# A nanobody against a Photorhabdus penicillin-binding protein

The starting design was a 123-residue nanobody that sat across a face of mixed strands and loops on its target, a penicillin-binding protein from Photorhabdus (possibly just one domain of it).

Target: MPPLRVTFIPYNSLEDVDDVINNYINENPDVWDEPENNFGIITIIYNGDLTEHELENEVEGILEASVVVEPI

Starting nanobody: QVQLVETGGGLVQAGGSLRLSCAASGSISSLHLAGWFRQAPGKEREFVATIIVSVGITYYADSVKGRFTISRDNGKNMVYLQMHSLKPEDTAIYYCAANRARTSRGSRSSDYWGQGTQVTVSS

In silico complex, binder last:
Amino acid sequence: MPPLRVTFIPYNSLEDVDDVINNYINENPDVWDEPENNFGIITIIYNGDLTEHELENEVEGILEASVVVEPI
Amino acid sequence: QVQLVETGGGLVQAGGSLRLSCAASGSISSLHLAGWFRQAPGKEREFVATIIVSVGITYYADSVKGRFTISRDNGKNMVYLQMHSLKPEDTAIYYCAANRARTSRGSRSSDYWGQGTQVTVSS
Repeated sequence: MPPLRVTFIPYNSLEDVDDVINNYINENPDVWDEPENNFGIITIIYNGDLTEHELENEVEGILEASVVVEPI
Repeated sequence: QVQLVETGGGLVQAGGSLRLSCAASGSISSLHLAGWFRQAPGKEREFVATIIVSVGITYYADSVKGRFTISRDNGKNMVYLQMHSLKPEDTAIYYCAANRARTSRGSRSSDYWGQGTQVTVSS
């Protein structure tokens, strides 16, 4: 599967979502790269087998953030 | 690589408006993020606004929400910051910035910065 770029845009602030995101990705370290926190948002590369839509659905409900999933 | 040049800074009265422009030497359509940061004398550089270049979704610091608008024009390789309802505390050097995302595990993203343009808001 080609990698996906996942961008999390906090509804309020990065502090509201940072711990939740880190805990989530650490449960699946084989498929998630280290997050990059810059420009006020969080960007992570996903290397697993979920499709764009499946990944979007999985992460959408667990964060106080909008999510953009893009193929690279 | 990408070079960024800001224009549009200047002196403006409180309550006024100003539009900053950022010209990129390369195509911005290949970038992940574009944004604006600012630095006032004696303070750390702070985030102002970002735009996700591919989709146009924006994010703002709380201090500028509702007053500032970031936009981009991929065809012209431009990023803009429209500022309204300016306050003396908006006085700073404003920097255009861009991020090229990493493309694979093990690579690193790249940040590019302009030289900055001065915005001064008088009371």

All structures and binding changes here were computed, not measured. Residues are numbered sequentially along each chain, not by an antibody scheme.

The nanobody's Leu33, Phe37, Phe47, Thr50, Ala97 and Asn99 surrounded target Phe39. Its His32 and Ile52 lay on the target's strands, while its Tyr59 covered target Ile9, Pro10, Gly40 and Ile41. CDR3 faced an acidic stretch, where binder Arg105 formed a salt bridge with target Asp33. Each variant was compared with the reference, the best design up to that point.

## CDR1 and its neighbors on the strands

What G35W+I57L did to predicted binding was weaken it greatly. Binder Gly35 had only grazed target Phe39, whereas Trp35 packed against both Asn38 and Phe39. However, the binder's Leu33 and Phe47 lost their hold on Phe39, so the large ring may have displaced existing packing. Binder position 57 stayed at the fringe of target Val68.

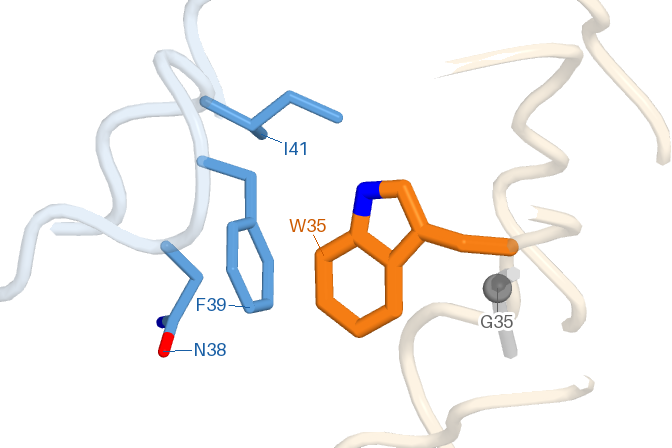
G35W beside target Asn38, Phe39 and Ile41, with the old side chain gray, the new one orange and target residues blue. These views use one predicted model apiece and draw its polar contacts as dashes; a bond that most other predictions lack is treated as absent in the text.

Introducing G35W+V55A+I57L brought a steep decline in predicted binding. The added replacement trimmed binder Val55, which had lightly touched target Val68 and Glu70. The complex could not be placed with confidence, leaving no contacts to interpret.

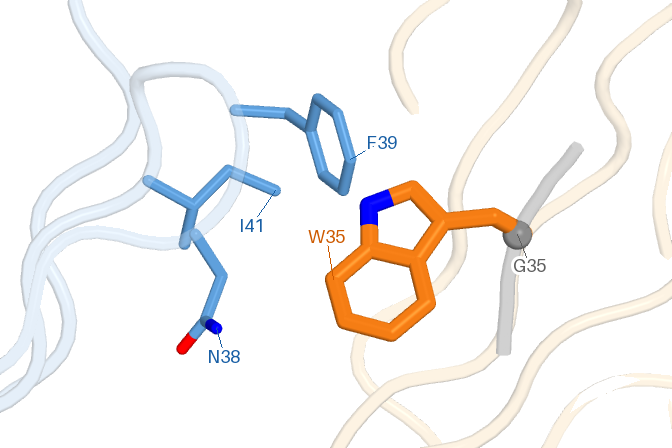
G35W with target Asn38, Phe39 and Ile41.

The effect of V55S+R108K on modelled engagement was a reduction. Binder Ser55 gave up valine's faint contacts, and Lys108 only brushed target Glu36, where arginine had made no lasting contact. Binder Phe47 also left target Gly40, but these small shifts did not clearly explain the decline.

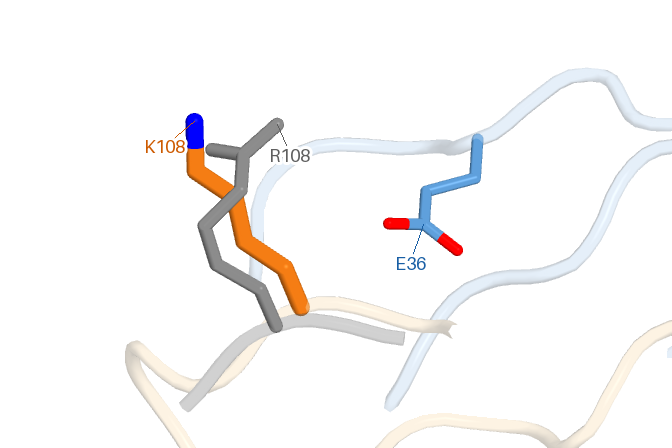
R108K near target Glu36.

The computed verdict on H32Y+L33I+D111Q was much worse. Binder His32 had rested on target Arg5, Thr7 and Thr43, Leu33 on Phe39 and Ile41, and Asp111 near Asn38 and Phe39. A larger ring or an earlier side-chain branch could have upset this fit, but the pose was too uncertain to tell.

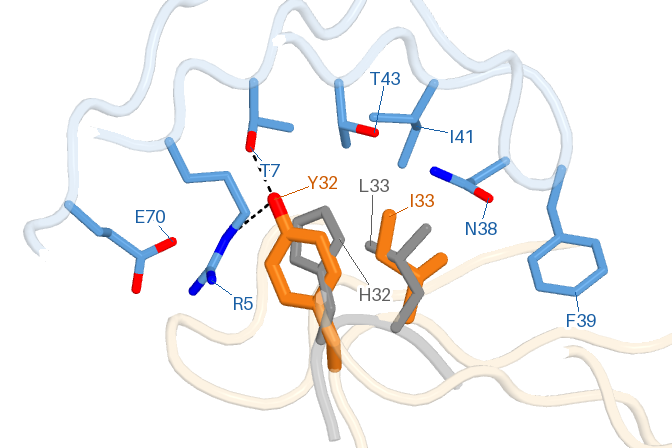
H32Y+L33I with target residues including Arg5, Thr7, Phe39 and Ile41.

## CDR3, CDR2 and the rim around target Asn38

What N99H+S110I did to predicted binding was leave it about as it was. Binder His99 kept asparagine's contact with target Phe39, added packing on Asn38 and hydrogen-bonded to Glu36. Position 110 had no stable contact with either side chain. Extra contacts did not guarantee a gain, and the starting design remained the reference.

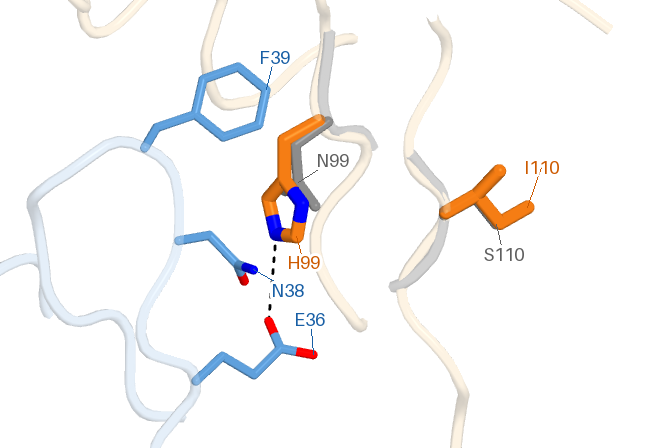
N99H+S110I with target Glu36, Asn38 and Phe39.

With R102G+S109T came a decline in expected binding. Binder Arg102 had hydrogen-bonded to the backbone of target Glu34, while glycine merely skimmed Ile45 and Ile72. Binder Thr109 preserved serine's hydrogen bond to target Glu36. Losing a long, positive side chain beside an acidic loop was the likelier cause, although binder Tyr59 also lost some packing.

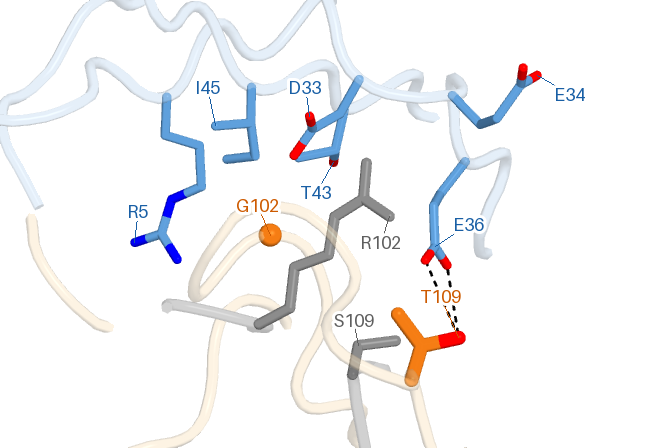
R102G+S109T with target residues including Asp33, Glu34, Glu36 and Ile45.

Under I52L+N99H, modelled engagement improved. Binder Ile52 had packed on target Thr7 and Ile9, and leucine, which branches farther from the backbone, reached Thr7 and Val68 instead. Binder Ile57 picked up Ile9, while His99 added packing and a hydrogen bond to target Asn38. Since N99H had been neutral alongside S110I, Leu52 or the pairing probably mattered. This variant became the reference.

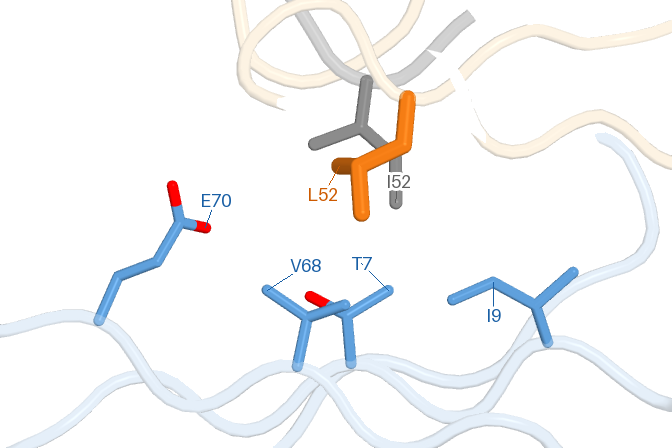
I52L among target Thr7, Ile9, Val68 and Glu70.

L33I+D111N came out far worse in the prediction. Binder Ile33 retained target Phe39 and Ile41 but lost leucine's contact with Asn38. Binder Asn111 hydrogen-bonded to Asn38 and packed on Phe39, which aspartate had hardly reached. Farther away, binder Tyr59 and Lys65 lost hydrogen bonds to the target backbone at Leu14 and Asn12, suggesting that the whole nanobody had shifted.

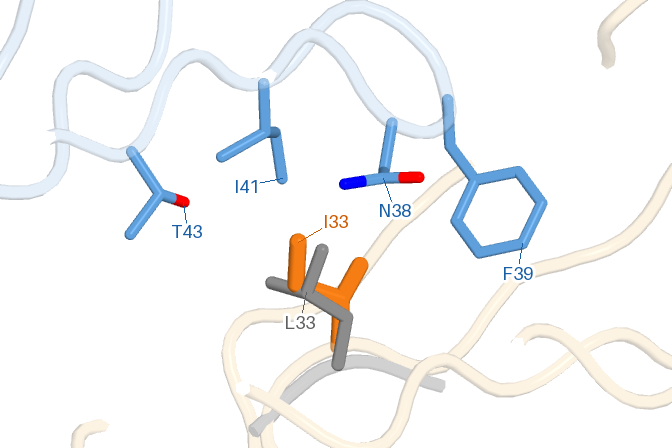
L33I with target Asn38, Phe39, Ile41 and Thr43.

H99Q+T103L left predicted binding essentially unchanged. Binder Gln99 kept histidine's hydrogen bond to target Asn38 and its packing on Phe39, so a neutral amide seemed able to do much of the ring's job. Binder Leu103 touched target Ile72 less than threonine had. Neither replacement was kept.

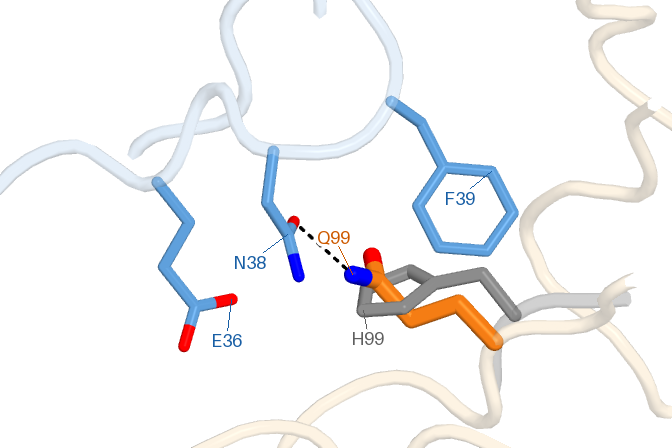
H99Q beside target Glu36, Asn38 and Phe39.

## Binder Tyr59 and the pocket for target Phe39

Introducing L33I+A34P+Y59L produced a large drop in expected binding. Binder Tyr59 had packed on target Pro10, Ser13, Gly40 and Ile41 and hydrogen-bonded to the Leu14 backbone. Leucine lacked both its ring and its hydroxyl, and proline at binder position 34, on the edge of target Phe39, could have strained the backbone beside Ile33. Without a reliable pose, these remained guesses.

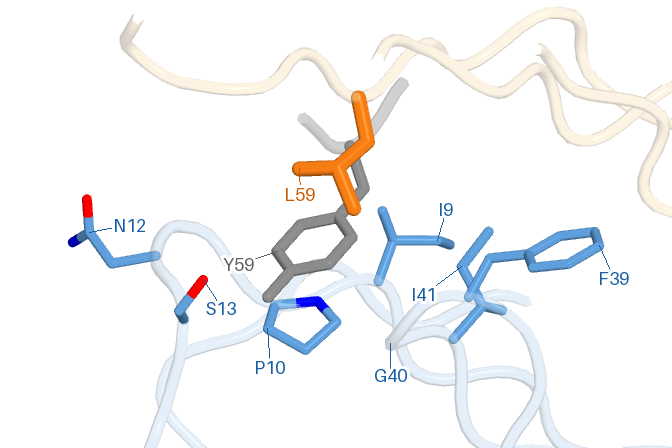
Y59L with target residues including Pro10, Ser13, Gly40 and Ile41.

The effect of Y59W+H99F+D111Y on modelled engagement was a sharp reduction. Binder Trp59 packed only on target Ile9, abandoning tyrosine's contacts. Binder Phe99 still touched target Asn38 but could not hydrogen-bond to it, a role taken up by Tyr111. Binder positions 33, 50 and 99 all lost packing on target Phe39, so the added bulk apparently disturbed the seating.

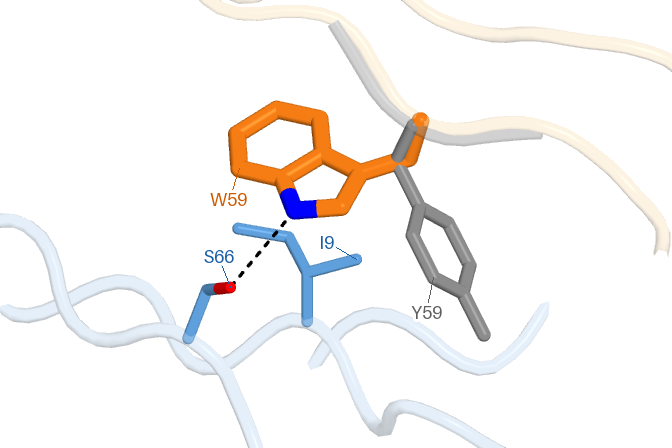
Y59W with target Ile9 and Ser66, the old binder overlaid on the new pose.

T58L+S109Y was, by computation, much worse. In the reference, binder Thr58 had only brushed target Ile9, and Ser109 had only brushed Glu36. Both replacements added bulk, but no trustworthy pose emerged to show whether crowding was responsible.

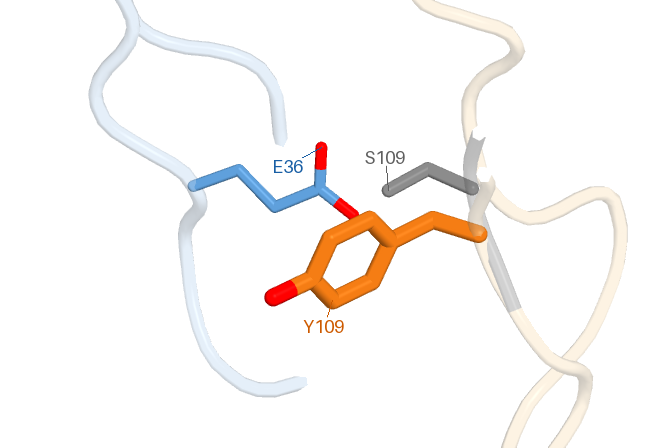
S109Y near target Glu36.

What G35W+I57L+R108E did to predicted binding was strengthen it. Binder Trp35 again packed on target Asn38 and Phe39 where glycine had offered little, and Leu57 preserved isoleucine's contact with Ile9. Binder His99 gained a hydrogen bond to target Glu36, and Lys65 one to Asn12. Neither arginine nor glutamate at position 108 made steady contact.

G35W+I57L had fared badly in the starting design, so the difference presumably lay in the Leu52 and His99 background, in Glu108, or in both. All three replacements entered the reference.

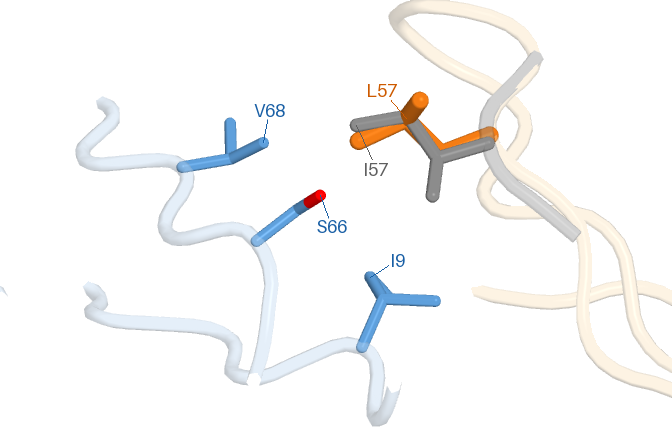
I57L with target Ile9, Ser66 and Val68.

## CDR2 and the edges of the interface

Introducing A34M+V55A gave an improvement in expected binding. Binder position 34 made no steady target contact before or after, and Ala55 withdrew from valine's packing on target Val68. The contacts did not explain the gain, though methionine might have supported the neighboring Leu33 and Trp35 from within the nanobody. Both replacements were carried forward.

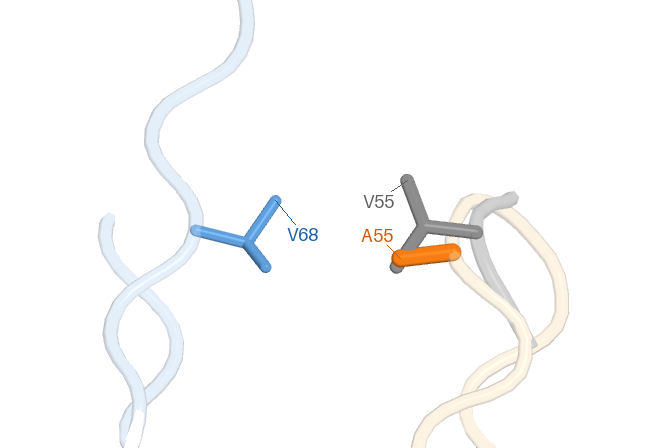
V55A beside target Val68.

With S54F+S104L, modelled engagement fell steeply. Binder Ser54 had hydrogen-bonded to target Glu70, whereas phenylalanine found no lasting partner. Binder Leu104, like the serine before it, only grazed target Asp33. Both replacements put nonpolar groups near acidic residues, and the lost hydrogen bond was the most visible cost.

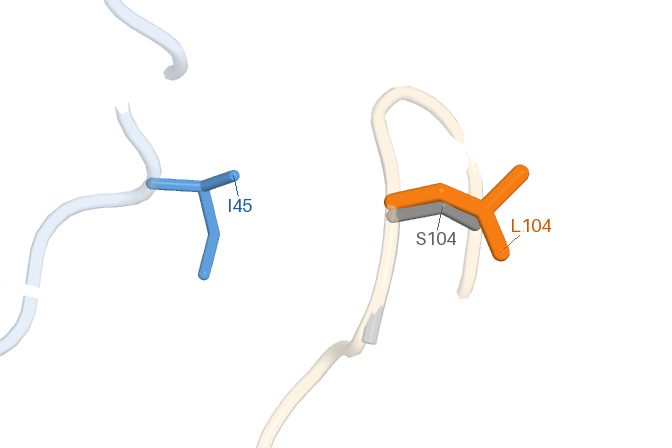
S104L with target Ile45.

The predicted result for T50S+H99E was far worse. Binder Ser50, lacking threonine's methyl group, loosened its contact with target Ile41. Binder Glu99 still hydrogen-bonded to target Asn38 but placed a negative charge beside Glu36, formerly histidine's hydrogen-bond partner. Repulsion was a plausible cause, and binder Trp35 also lost its packing on target Phe39.

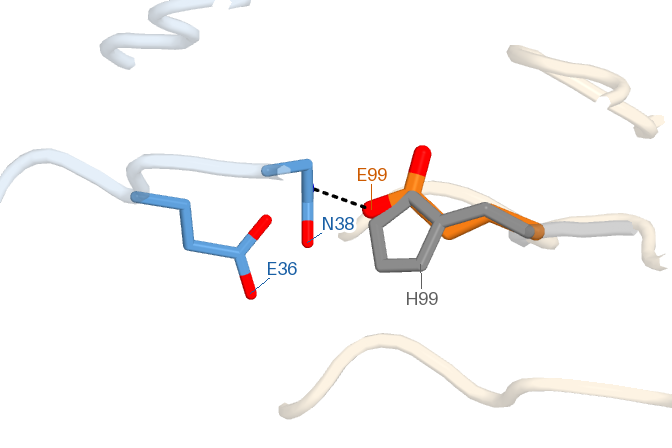
H99E beside target Glu36 and Asn38.

L52I+H99N, which restored two starting residues, greatly weakened predicted binding. Binder Leu52 had spanned target Thr7, Ile9 and Val68, but isoleucine held only Ile9. The shorter Asn99 scarcely reached target Glu36 and Asn38, and binder His32 lost a hydrogen bond to target Thr7. This supported the value of the pair without separating their contributions.

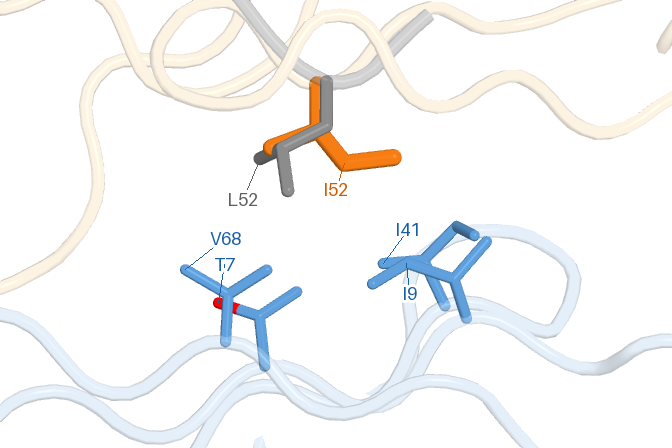
L52I among target Thr7, Ile9, Ile41 and Val68.

Introducing L57F+T103Q brought no real shift in expected binding. Binder Phe57 extended leucine's packing from target Ile9 to Ser66 and Val68, and Gln103 packed on target Ile72, which threonine had only skimmed. These edges appeared to tolerate larger side chains without rewarding them, and the reference stayed.

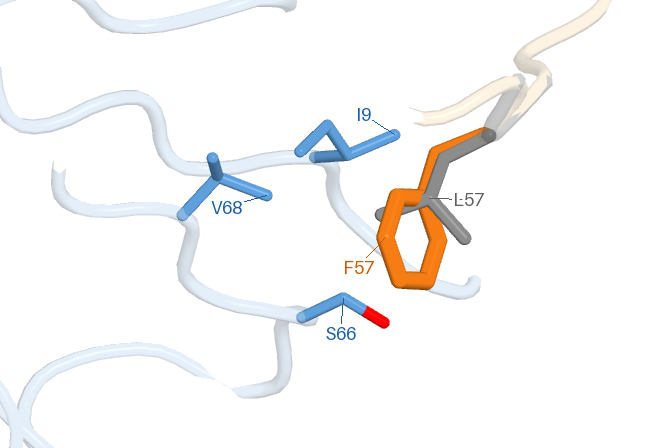
L57F with target Ile9, Ser66 and Val68.

## The whole interface and what it asks of a binder

The best design combined A34M+G35W+I52L+V55A+I57L+H99N's reverse, N99H, with R108E. It had a confidently modelled interface and was predicted to bind far better than the start.

Final nanobody: QVQLVETGGGLVQAGGSLRLSCAASGSISSLHLMWWFRQAPGKEREFVATILVSAGLTYYADSVKGRFTISRDNGKNMVYLQMHSLKPEDTAIYYCAAHRARTSRGSESSDYWGQGTQVTVSS

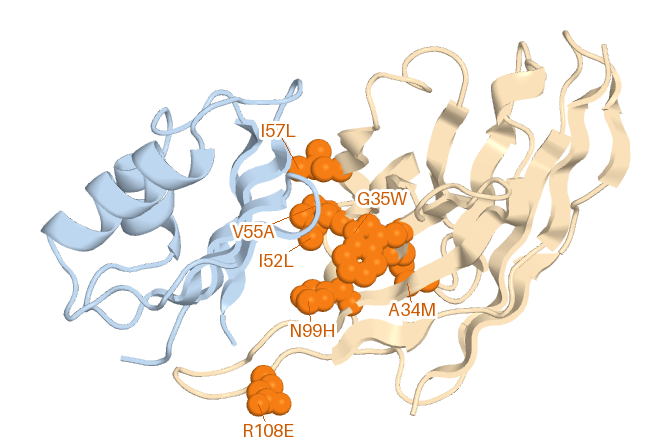
The final complex, with the target pale blue, the binder pale orange and side chains that differ from the start as orange spheres.

The predictions favored an aromatic pocket for target Phe39, built from binder Trp35, Phe37 and Phe47, although Trp35 appeared in an improved variant only with Leu52, His99 and Glu108 present. On the strands, they favored binder Leu52 across target Thr7, Ile9 and Val68, His32 on Arg5, Thr7 and Thr43, and Leu33, Thr50 and Tyr59 around Ile41.

The target's polar rim appeared to want hydrogen-bond donors and positive charge. That meant histidine, or possibly glutamine, at binder position 99 for target Asn38, binder Ser54 for Glu70, and binder Arg102 and Arg105 for salt bridges to Glu36 and Asp33.

The predictions argued against an acid at binder position 99, isoleucine at 33, nonpolar bulk at 54, and replacing Tyr59, Arg102 or Asp111. Because every variant combined several replacements, each of these cautions remained an inference.